Design review: a minibinder against flagellar FliJ

A tyrosine stands out at this site on the flagellar FliJ protein from Hahellaceae, since two helices of the 88-residue starting minibinder both rest against it.

Target sequence: MQRSKRMQPVLDQTQREEAAAREALAQAQQALTEAIQQVNDLEAYEQDYMSQMRNHSQSIRTASTYHSYHTFLTKLALAIRQQVGLVELREKQQAKCLLDWQASKSRLSNMESFIQRIRAEEDAAADKKLQQQLDEMSLQRFIARQRKPGRSS

Starting binder: MKELIQLYKDLFALPQRRVAASPTSVNVNIALVPVAELMRSIKEILAAGGITEEDREELEELYRELQEYQEKLERMAEELRREAEAAA

Structure prediction before any mutation:
């Protein structure tokens, strides 16, 4: 069995590893985008709530109204802080997935180059062997002509 | 009174719009906070008294609407929690 054919299962596994790392990176990128969008949505919600409080008369701002305002903005600020922490986690996960994919891509490129070199060597060896066979056939025809001259037409 | 009731209606509309536009677990759970705070504030006003019968009836109606929505949000939050566990 040719060395290049024995290497095919290793190439196939390396290709699967690169594809898996590429998919993991894409998923990490999407998760980061979603986390960033959630922060933006919560900040917009905070602004909408504050706009409603500004749109109404100051004369109806009671202790109960201020309590509700303070409680909600406090909970919302905590949720924003937690969601920013999630963004930071998603950034680290995406960075790791990027490094993993880059490593797997390098391993795949190296394996492809190695196998291509082996195939080129095998092809060159096969061509050399064929040329030797053709040269030997030419010699046998030369020898046969020396023994049977005159039938050349 | 009427101005306060209108403010509470406007504040109630905010979580409803946000959840309708994007029914994520975070948005649903955040919406529970203003709903619960409005319900508590209305109960305080009703207990203190000194408001007209018309205003009392409007506040009781709003409280009922908030309660129904709170129950809806709680069901949504539970459904989203189960979906997240199934995907894990």
């Amino acid at each position: 069995m040719q060395r290049s054919k024995r290497m095919q299962p290793v190439l196939d596994q390396t290709q699967r590893e690169e594809a898996a790392a590429r998919e993991a990176l894409a998923q990490a990128q999407q998760a980061l985008t979603e986390a960033i969008q959630q922060v933006n949505d919560l900040e917009a919600y905070e602004q909408d709530y504050m706009s409603q409080m500004r749109n109404h008369s100051q004369s109806i701002r009671t202790a109960s109204t201020y309590h509700s305002y303070h409680t909600f903005l406090t909970k919302l600020a905590l949720a924003i802080r937690q969601q920013v922490g999630l963004v930071e986690l998603r950034e680290k996960q995406q960075a790791k997935c990027l490094l993993d994919w880059q490593a797997s891509k390098s391993r795949l490129s190296n394996m492809e180059s190695f196998i291509q070199r082996i195939r080129a060597e095998e092809d060159a060896a096969a061509d050399k062997k064929l040329q030797q066979q053709l040269d030997e056939m030419s010699l046998q025809r030369f020898i046969a002509r020396q023994r049977k001259p005159g039938r050349s037409s | 009174m009427k101005e306060l009731i209108q403010l509470y209606k406007d504040l109630f509309a905010l979580p409803q719009r946000r959840v309708a536009a994007s029914p994520t677990s975070v948005n649903v759970n955040i919406a529970l906070v203003p709903v619960a705070e409005l319900m508590r504030s209305i109960k305080e006003i009703l207990a203190a008294g000194g408001i007209t019968e018309e205003d009392r009836e409007e506040l009781e109606e709003l409280y009922r609407e908030l309660q129904e929505y709170q129950e809806k949000l709680e069901r949504m939050a539970e459904e989203l929690r189960r979906e997240a566990e199934a995907a894990a």

That residue, Tyr45, lies on a largely helical target surface running from Gln38 to a loop at Ile60, Arg61 and Thr62, then back past Phe72. All structures and effects here come from comparing computed models, not from measurement. Each variant is made from, and judged against, the best design so far, called the current lead.

Variant 1. L4E replaces a leucine in binder helix 1 that only grazes target Ile60 and Thr65. Should the binder carry it, predicted affinity rises sharply, and this becomes the current lead. The glutamate packs against the target loop and hydrogen bonds to the Arg61 and Thr62 backbone and the Thr62 and Thr65 side chains. Its carboxylate probably engages polar groups that leucine cannot.

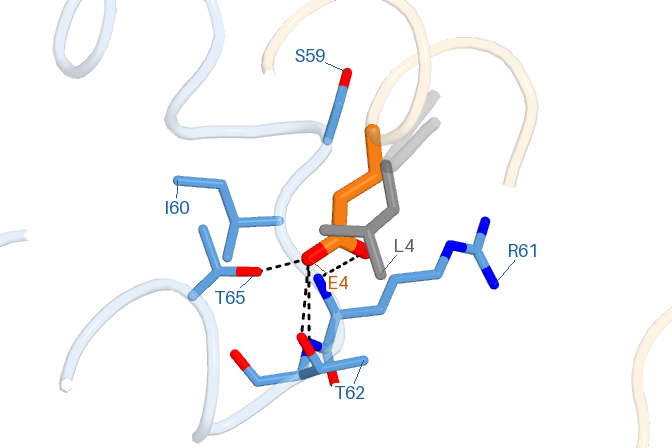
L4E beside target Ile60, Arg61, Thr62 and Thr65, with the old side chain gray, the new one orange and target residues blue. In every panel, a dashed line is a polar contact in that particular model; the discussion ignores those that don't recur across predictions.

Variant 2. P15W+S41H changes a helix 1 proline resting on target Tyr45 and a helix 2 serine hydrogen bonded to target Ser64. Once both are made, the modelled grip is far looser than the current lead's. No reliable placement emerges, so contacts cannot explain the loss, though either larger side chain might crowd the interface.

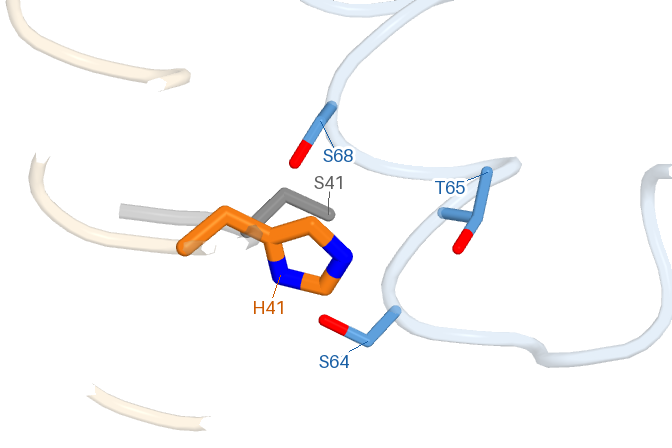
S41H with target Ser64, Thr65 and Ser68.

Variant 3. K9R+R18L alters helix 1, where Lys9 has no lasting target contact and Arg18 touches target Ala44 and Tyr45 and forms a salt bridge with Asp48. The predicted effect is to strengthen binding, and both mutations carry forward. Binder Arg9 stays uninvolved, while Leu18 lies against target Tyr45. A compact hydrophobe may suit that ring, although neither mutation is tested alone.

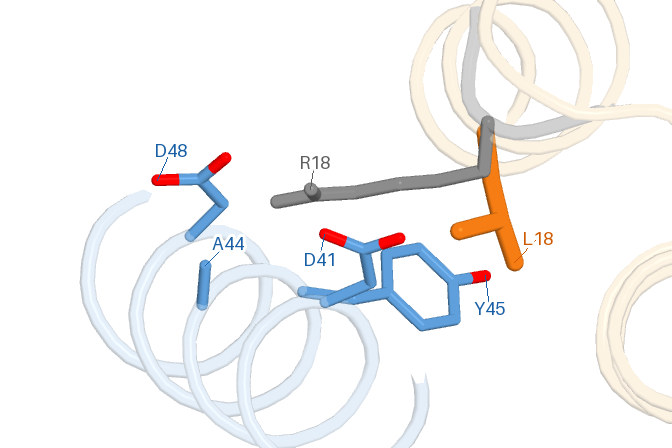
R18L with target Asp41, Ala44, Tyr45 and Asp48.

Variant 4. L7N+L18F replaces one leucine nestled among target Gln52, Met53, His56 and Ile60 and another on Tyr45. With this pair, computed affinity falls. Binder Asn7 hydrogen bonds to target His56 and Ser59, and the phenylalanine reaches target Asp41, Leu42 and Tyr45. Lost hydrophobic packing against Met53 and Ile60 plausibly outweighs these additions.

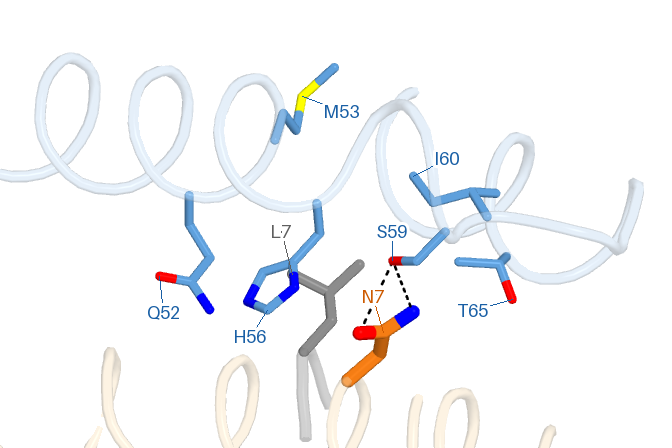
L7N with target Met53, His56, Ser59 and Ile60.

Variant 5. E4D+N27I shortens the glutamate holding the target loop and replaces a helix 2 asparagine hydrogen bonded to target Gln38. Once they are made, the binder is expected to hold much more loosely. The aspartate hardly reaches the loop, and the isoleucine meets target Leu42. Hydrogen bonds vanish at both ends of the interface, and either loss could matter.

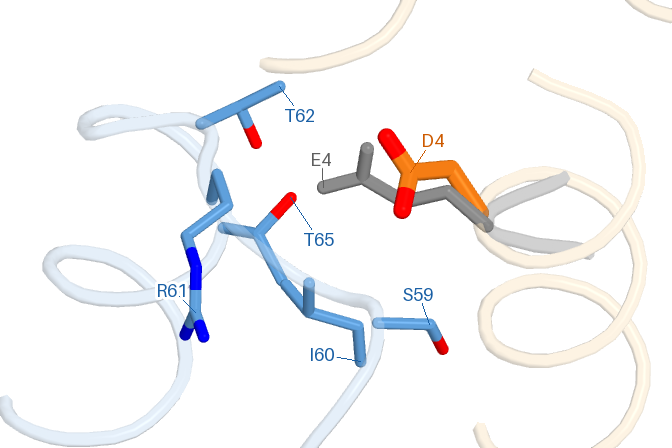
E4D with target Ile60, Arg61, Thr62 and Thr65.

Variant 6. L11Y+I30F enlarges a helix 1 leucine touching target Tyr49 and Gln52 and a helix 2 isoleucine touching target Leu42, Tyr45, Leu76 and Ala79. This leaves predicted binding about as it is, and the current lead stays. The tyrosine adds target Tyr69 and a hydrogen bond to the Met53 backbone, while the phenylalanine shifts toward Phe72 and Lys75. Binder Glu4 loses some loop contacts, perhaps cancelling any gain.

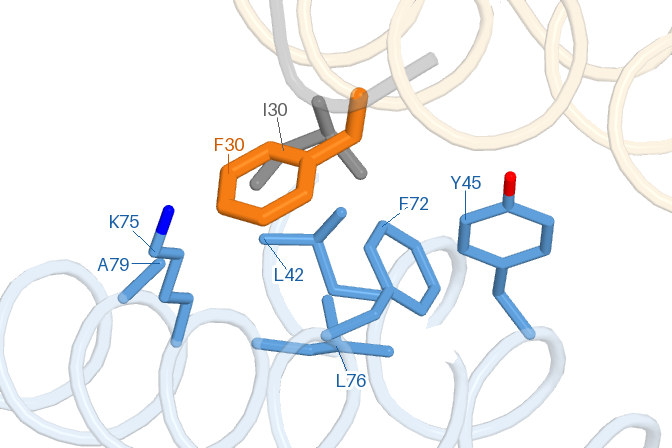
I30F with target Tyr45, Phe72, Lys75, Leu76 and Ala79.

Variant 7. V26E+P34L changes two helix 2 residues, a valine against target Gln38 and Gln83 and a proline against Phe72. Should the binder carry both, predicted affinity drops steeply. The leucine still meets Phe72, but the glutamate merely brushes target Gln83 and Leu86, and binder helix 1 sheds contacts. The added charge or bulk may shift the whole binder.

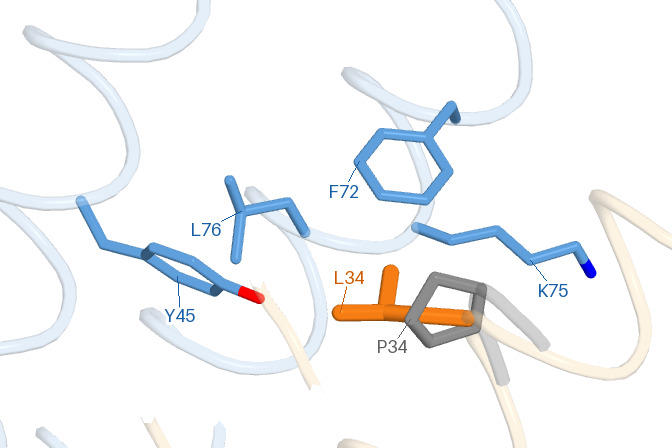
P34L with target Tyr45, Phe72, Lys75 and Leu76, the old binder laid onto the new pose.

Variant 8. E4F+N27R replaces the binder's hydrogen bonding partners for the target loop and Gln38. Once both are in place, the computed grip is far looser. The model settles on no trustworthy arrangement, so there are no new contacts to explain the result.

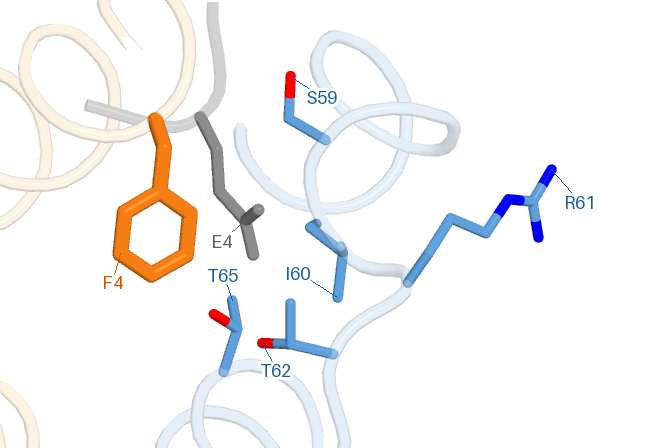
E4F with target Ile60, Arg61, Thr62 and Thr65.

Variant 9. L7E+R40Q changes the leucine beside target Met53 and Ile60 and a helix 2 arginine hydrogen bonded to target His67. Their modelled effect is to weaken binding. The glutamate touches target His56 and bonds to Ser59, while the glutamine finds no stable partner. A charge probably suits the Met53 and Ile60 patch poorly, though the lost His67 bond may contribute.

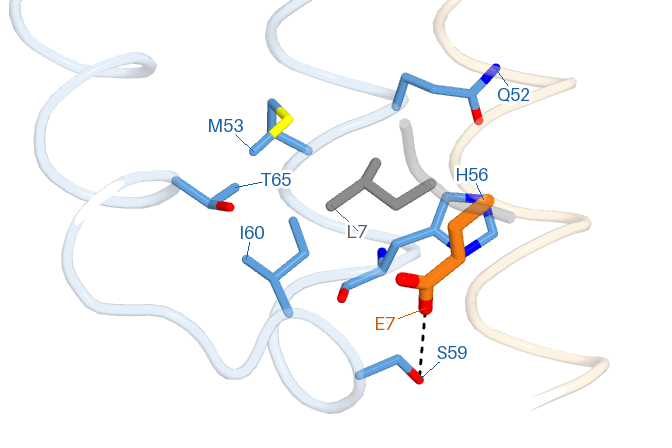
L7E with target Met53, His56, Ser59 and Ile60.

Variant 10. D10H+T24Q replaces a helix 1 aspartate hydrogen bonded to target His56 and a binder loop threonine bonded to target Gln38. With these mutations, expected affinity falls. The histidine leans on target Gln52 and His56, and the glutamine scarcely meets Gln38. Losing one or both hydrogen bonds is the likely cost.

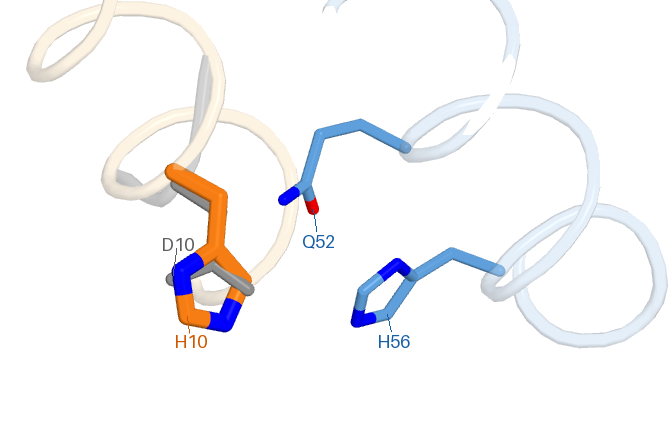
D10H with target Gln52 and His56.

Variant 11. E4D+N27L again changes the binder residues that bond to the target loop and Gln38. Once they are made, the predicted hold is much looser than the current lead's. The aspartate only skims the loop, and the leucine lies against target Asp41 and Leu42. That packing apparently cannot replace the missing hydrogen bonds.

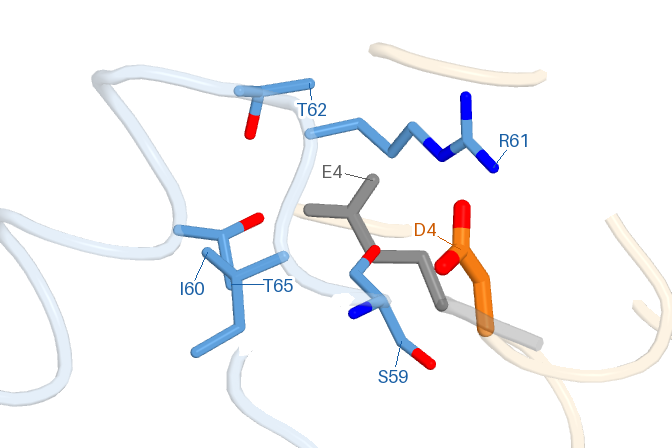
E4D with target Ser59, Ile60, Arg61 and Thr62.

Variant 12. Y8F+D10H alters a helix 1 tyrosine that packs against and hydrogen bonds to target Thr65, along with the aspartate bonded to target His56. Together they greatly weaken computed binding. The phenylalanine nearly loses Thr65, the histidine rests on Gln52 and His56, and binder Glu4 loses its bonds to target Thr62. The tyrosine hydroxyl may steady this polar network, but its share is not isolated.

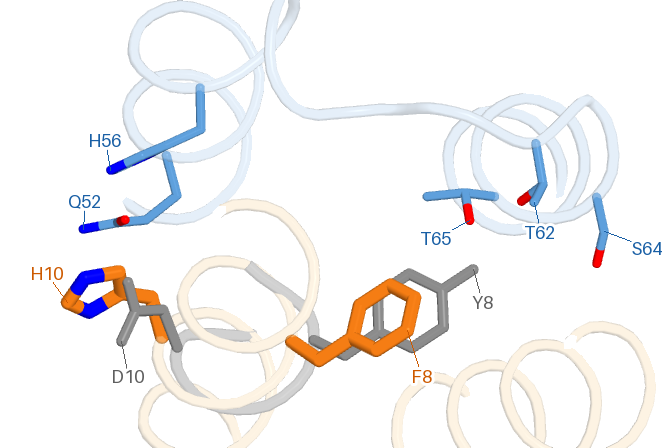
Y8F+D10H with target Gln52, His56, Thr62 and Thr65.

Variant 13. E4F+N27T puts a ring in place of the glutamate at the target loop and a threonine in place of the asparagine at target Gln38. Should the binder carry both, modelled affinity falls a long way. The ring packs against target Thr65, and the threonine only grazes Gln38 and Leu42. Neither keeps the original hydrogen bonds, which may explain the fall.

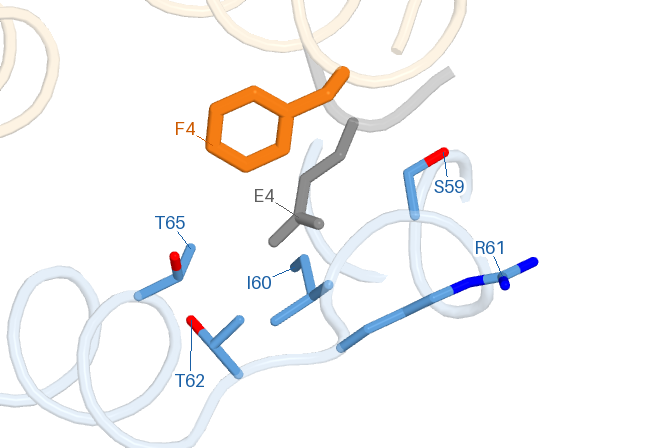
E4F with target Ser59, Ile60, Thr62 and Thr65.

Variant 14. L7Y alone replaces the leucine among target Gln52, Met53, His56 and Ile60. Once it is made, the binder is predicted to grip more loosely. The tyrosine keeps only Met53 and His56, and binder Glu4 loses its bonds to the target loop backbone. Since smaller polar replacements also give up Ile60, leucine's shape and hydrophobicity both seem to count.

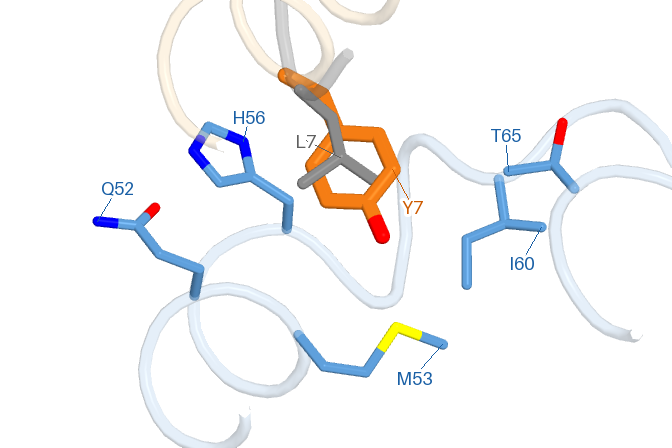
L7Y with target Gln52, Met53, His56 and Ile60.

Variant 15. L11F+P34A changes the leucine on target Tyr49 and Gln52 and the proline on Phe72. The pair strengthens predicted binding and joins the current lead. The phenylalanine keeps both contacts and adds target Met53, while the alanine still meets Phe72. The ring may fill the space better, and alanine may regularize binder helix 2, but the credit cannot be divided.

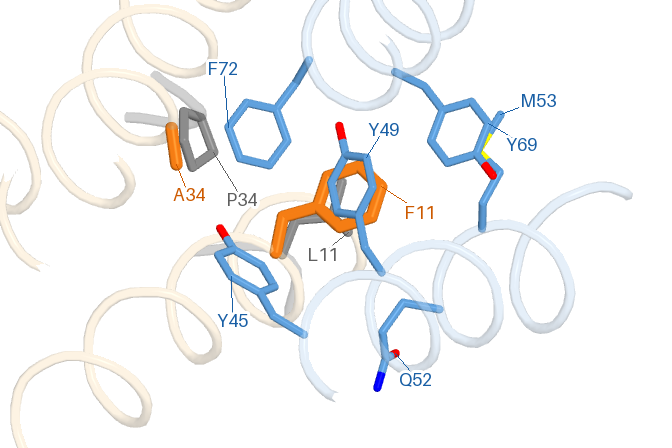
L11F+P34A with target Tyr49, Gln52, Met53 and Phe72.

Variant 16. P15W+R17H replaces a proline now just brushing target Tyr45 and a helix 1 arginine in a salt bridge with target Asp48. With both, computed affinity falls. The tryptophan contacts target Tyr45, Tyr49 and Phe72, but the histidine forms no salt bridge and binder Ile30 loses Tyr45. The lost charge pair or displaced packing may outweigh the new aromatic contacts.

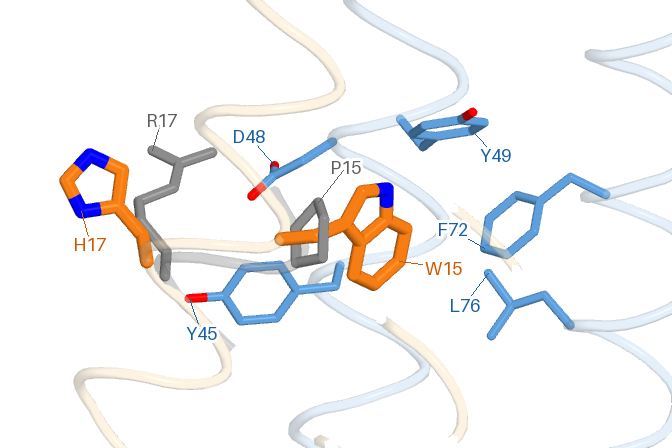
P15W+R17H with target Tyr45, Asp48, Tyr49 and Phe72.

Variant 17. E4W+D10N changes the glutamate bonded to the target loop and the aspartate on target Gln52 and His56. Once both are made, the modelled grip roughly matches that of the current lead, which stays. The tryptophan only grazes target Ser59, while the asparagine hydrogen bonds to Gln52. That bond might compensate in part, but the contacts do not explain why losing the loop network costs so little here.

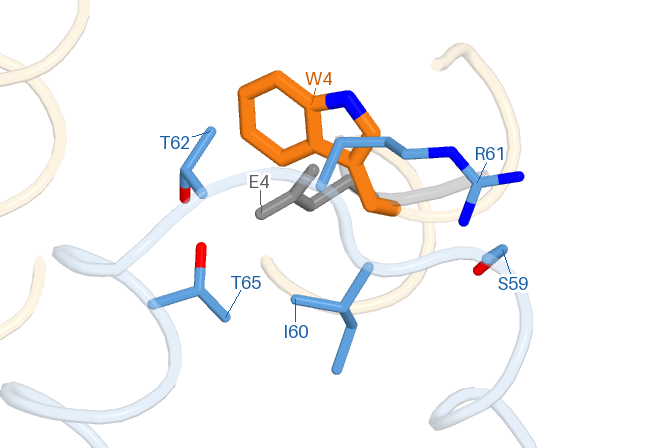
E4W with target Ser59, Ile60, Thr62 and Thr65.

Variant 18. L14S replaces a helix 1 leucine lying across target Tyr45, Asp48 and Tyr49. It leaves predicted binding essentially unchanged and is not carried forward. The serine keeps Tyr45 and hydrogen bonds to target Gln52, plausibly an even trade for the lost packing.

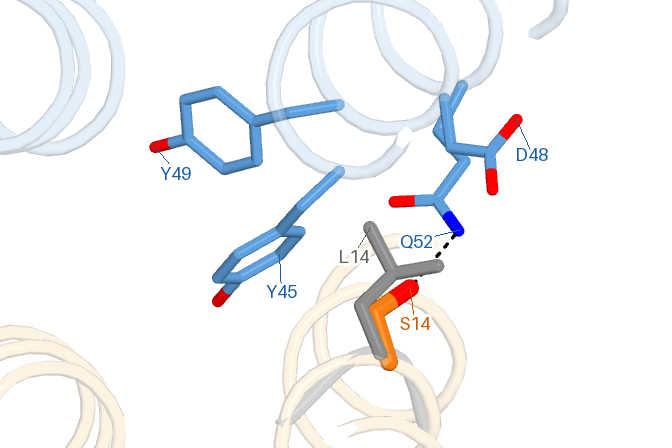
L14S with target Tyr45, Asp48, Tyr49 and Gln52.

The best design is variant 15, which carries L4E+K9R+L11F+R18L+P34A and is predicted to bind far better than the start, with a confidently modelled interface.

Final binder: MKEEIQLYRDFFALPQRLVAASPTSVNVNIALVAVAELMRSIKEILAAGGITEEDREELEELYRELQEYQEKLERMAEELRREAEAAA

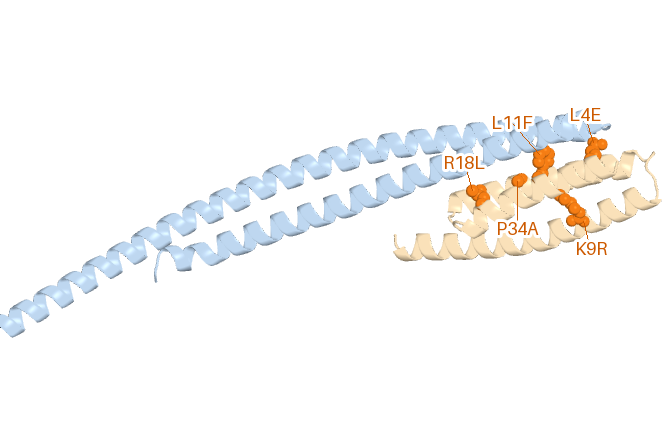
The whole final complex, with the target pale blue, the binder pale orange and side chains that differ from the start as orange spheres.

The predictions favor a hydrophobic middle with hydrogen bonds at both ends. At the target loop and Thr65, binder Glu4 gives the only gain traced to a single mutation, with Tyr8 bonding alongside it. At the other end, binder Thr24 and Asn27 bond to target Gln38. Changing positions 4 and 27 together always does badly, yet E4W+D10N is tolerated, so Asn27 may account for much of that cost.

Between the ends, the models prefer leucine at binder position 7, against target Met53 and Ile60. On evidence from paired mutations, they also favor binder Phe11 on target Tyr49 and Met53, Leu18 on target Tyr45, and a small Ala34 on target Phe72, with Arg17 kept opposite target Asp48. Binder position 14 accepts serine. The predictions argue against polar or aromatic replacements at position 7 and, less certainly because each comes with a second mutation, against histidine at 10 or 41, tryptophan at 15, glutamate at 26 and leucine at 34.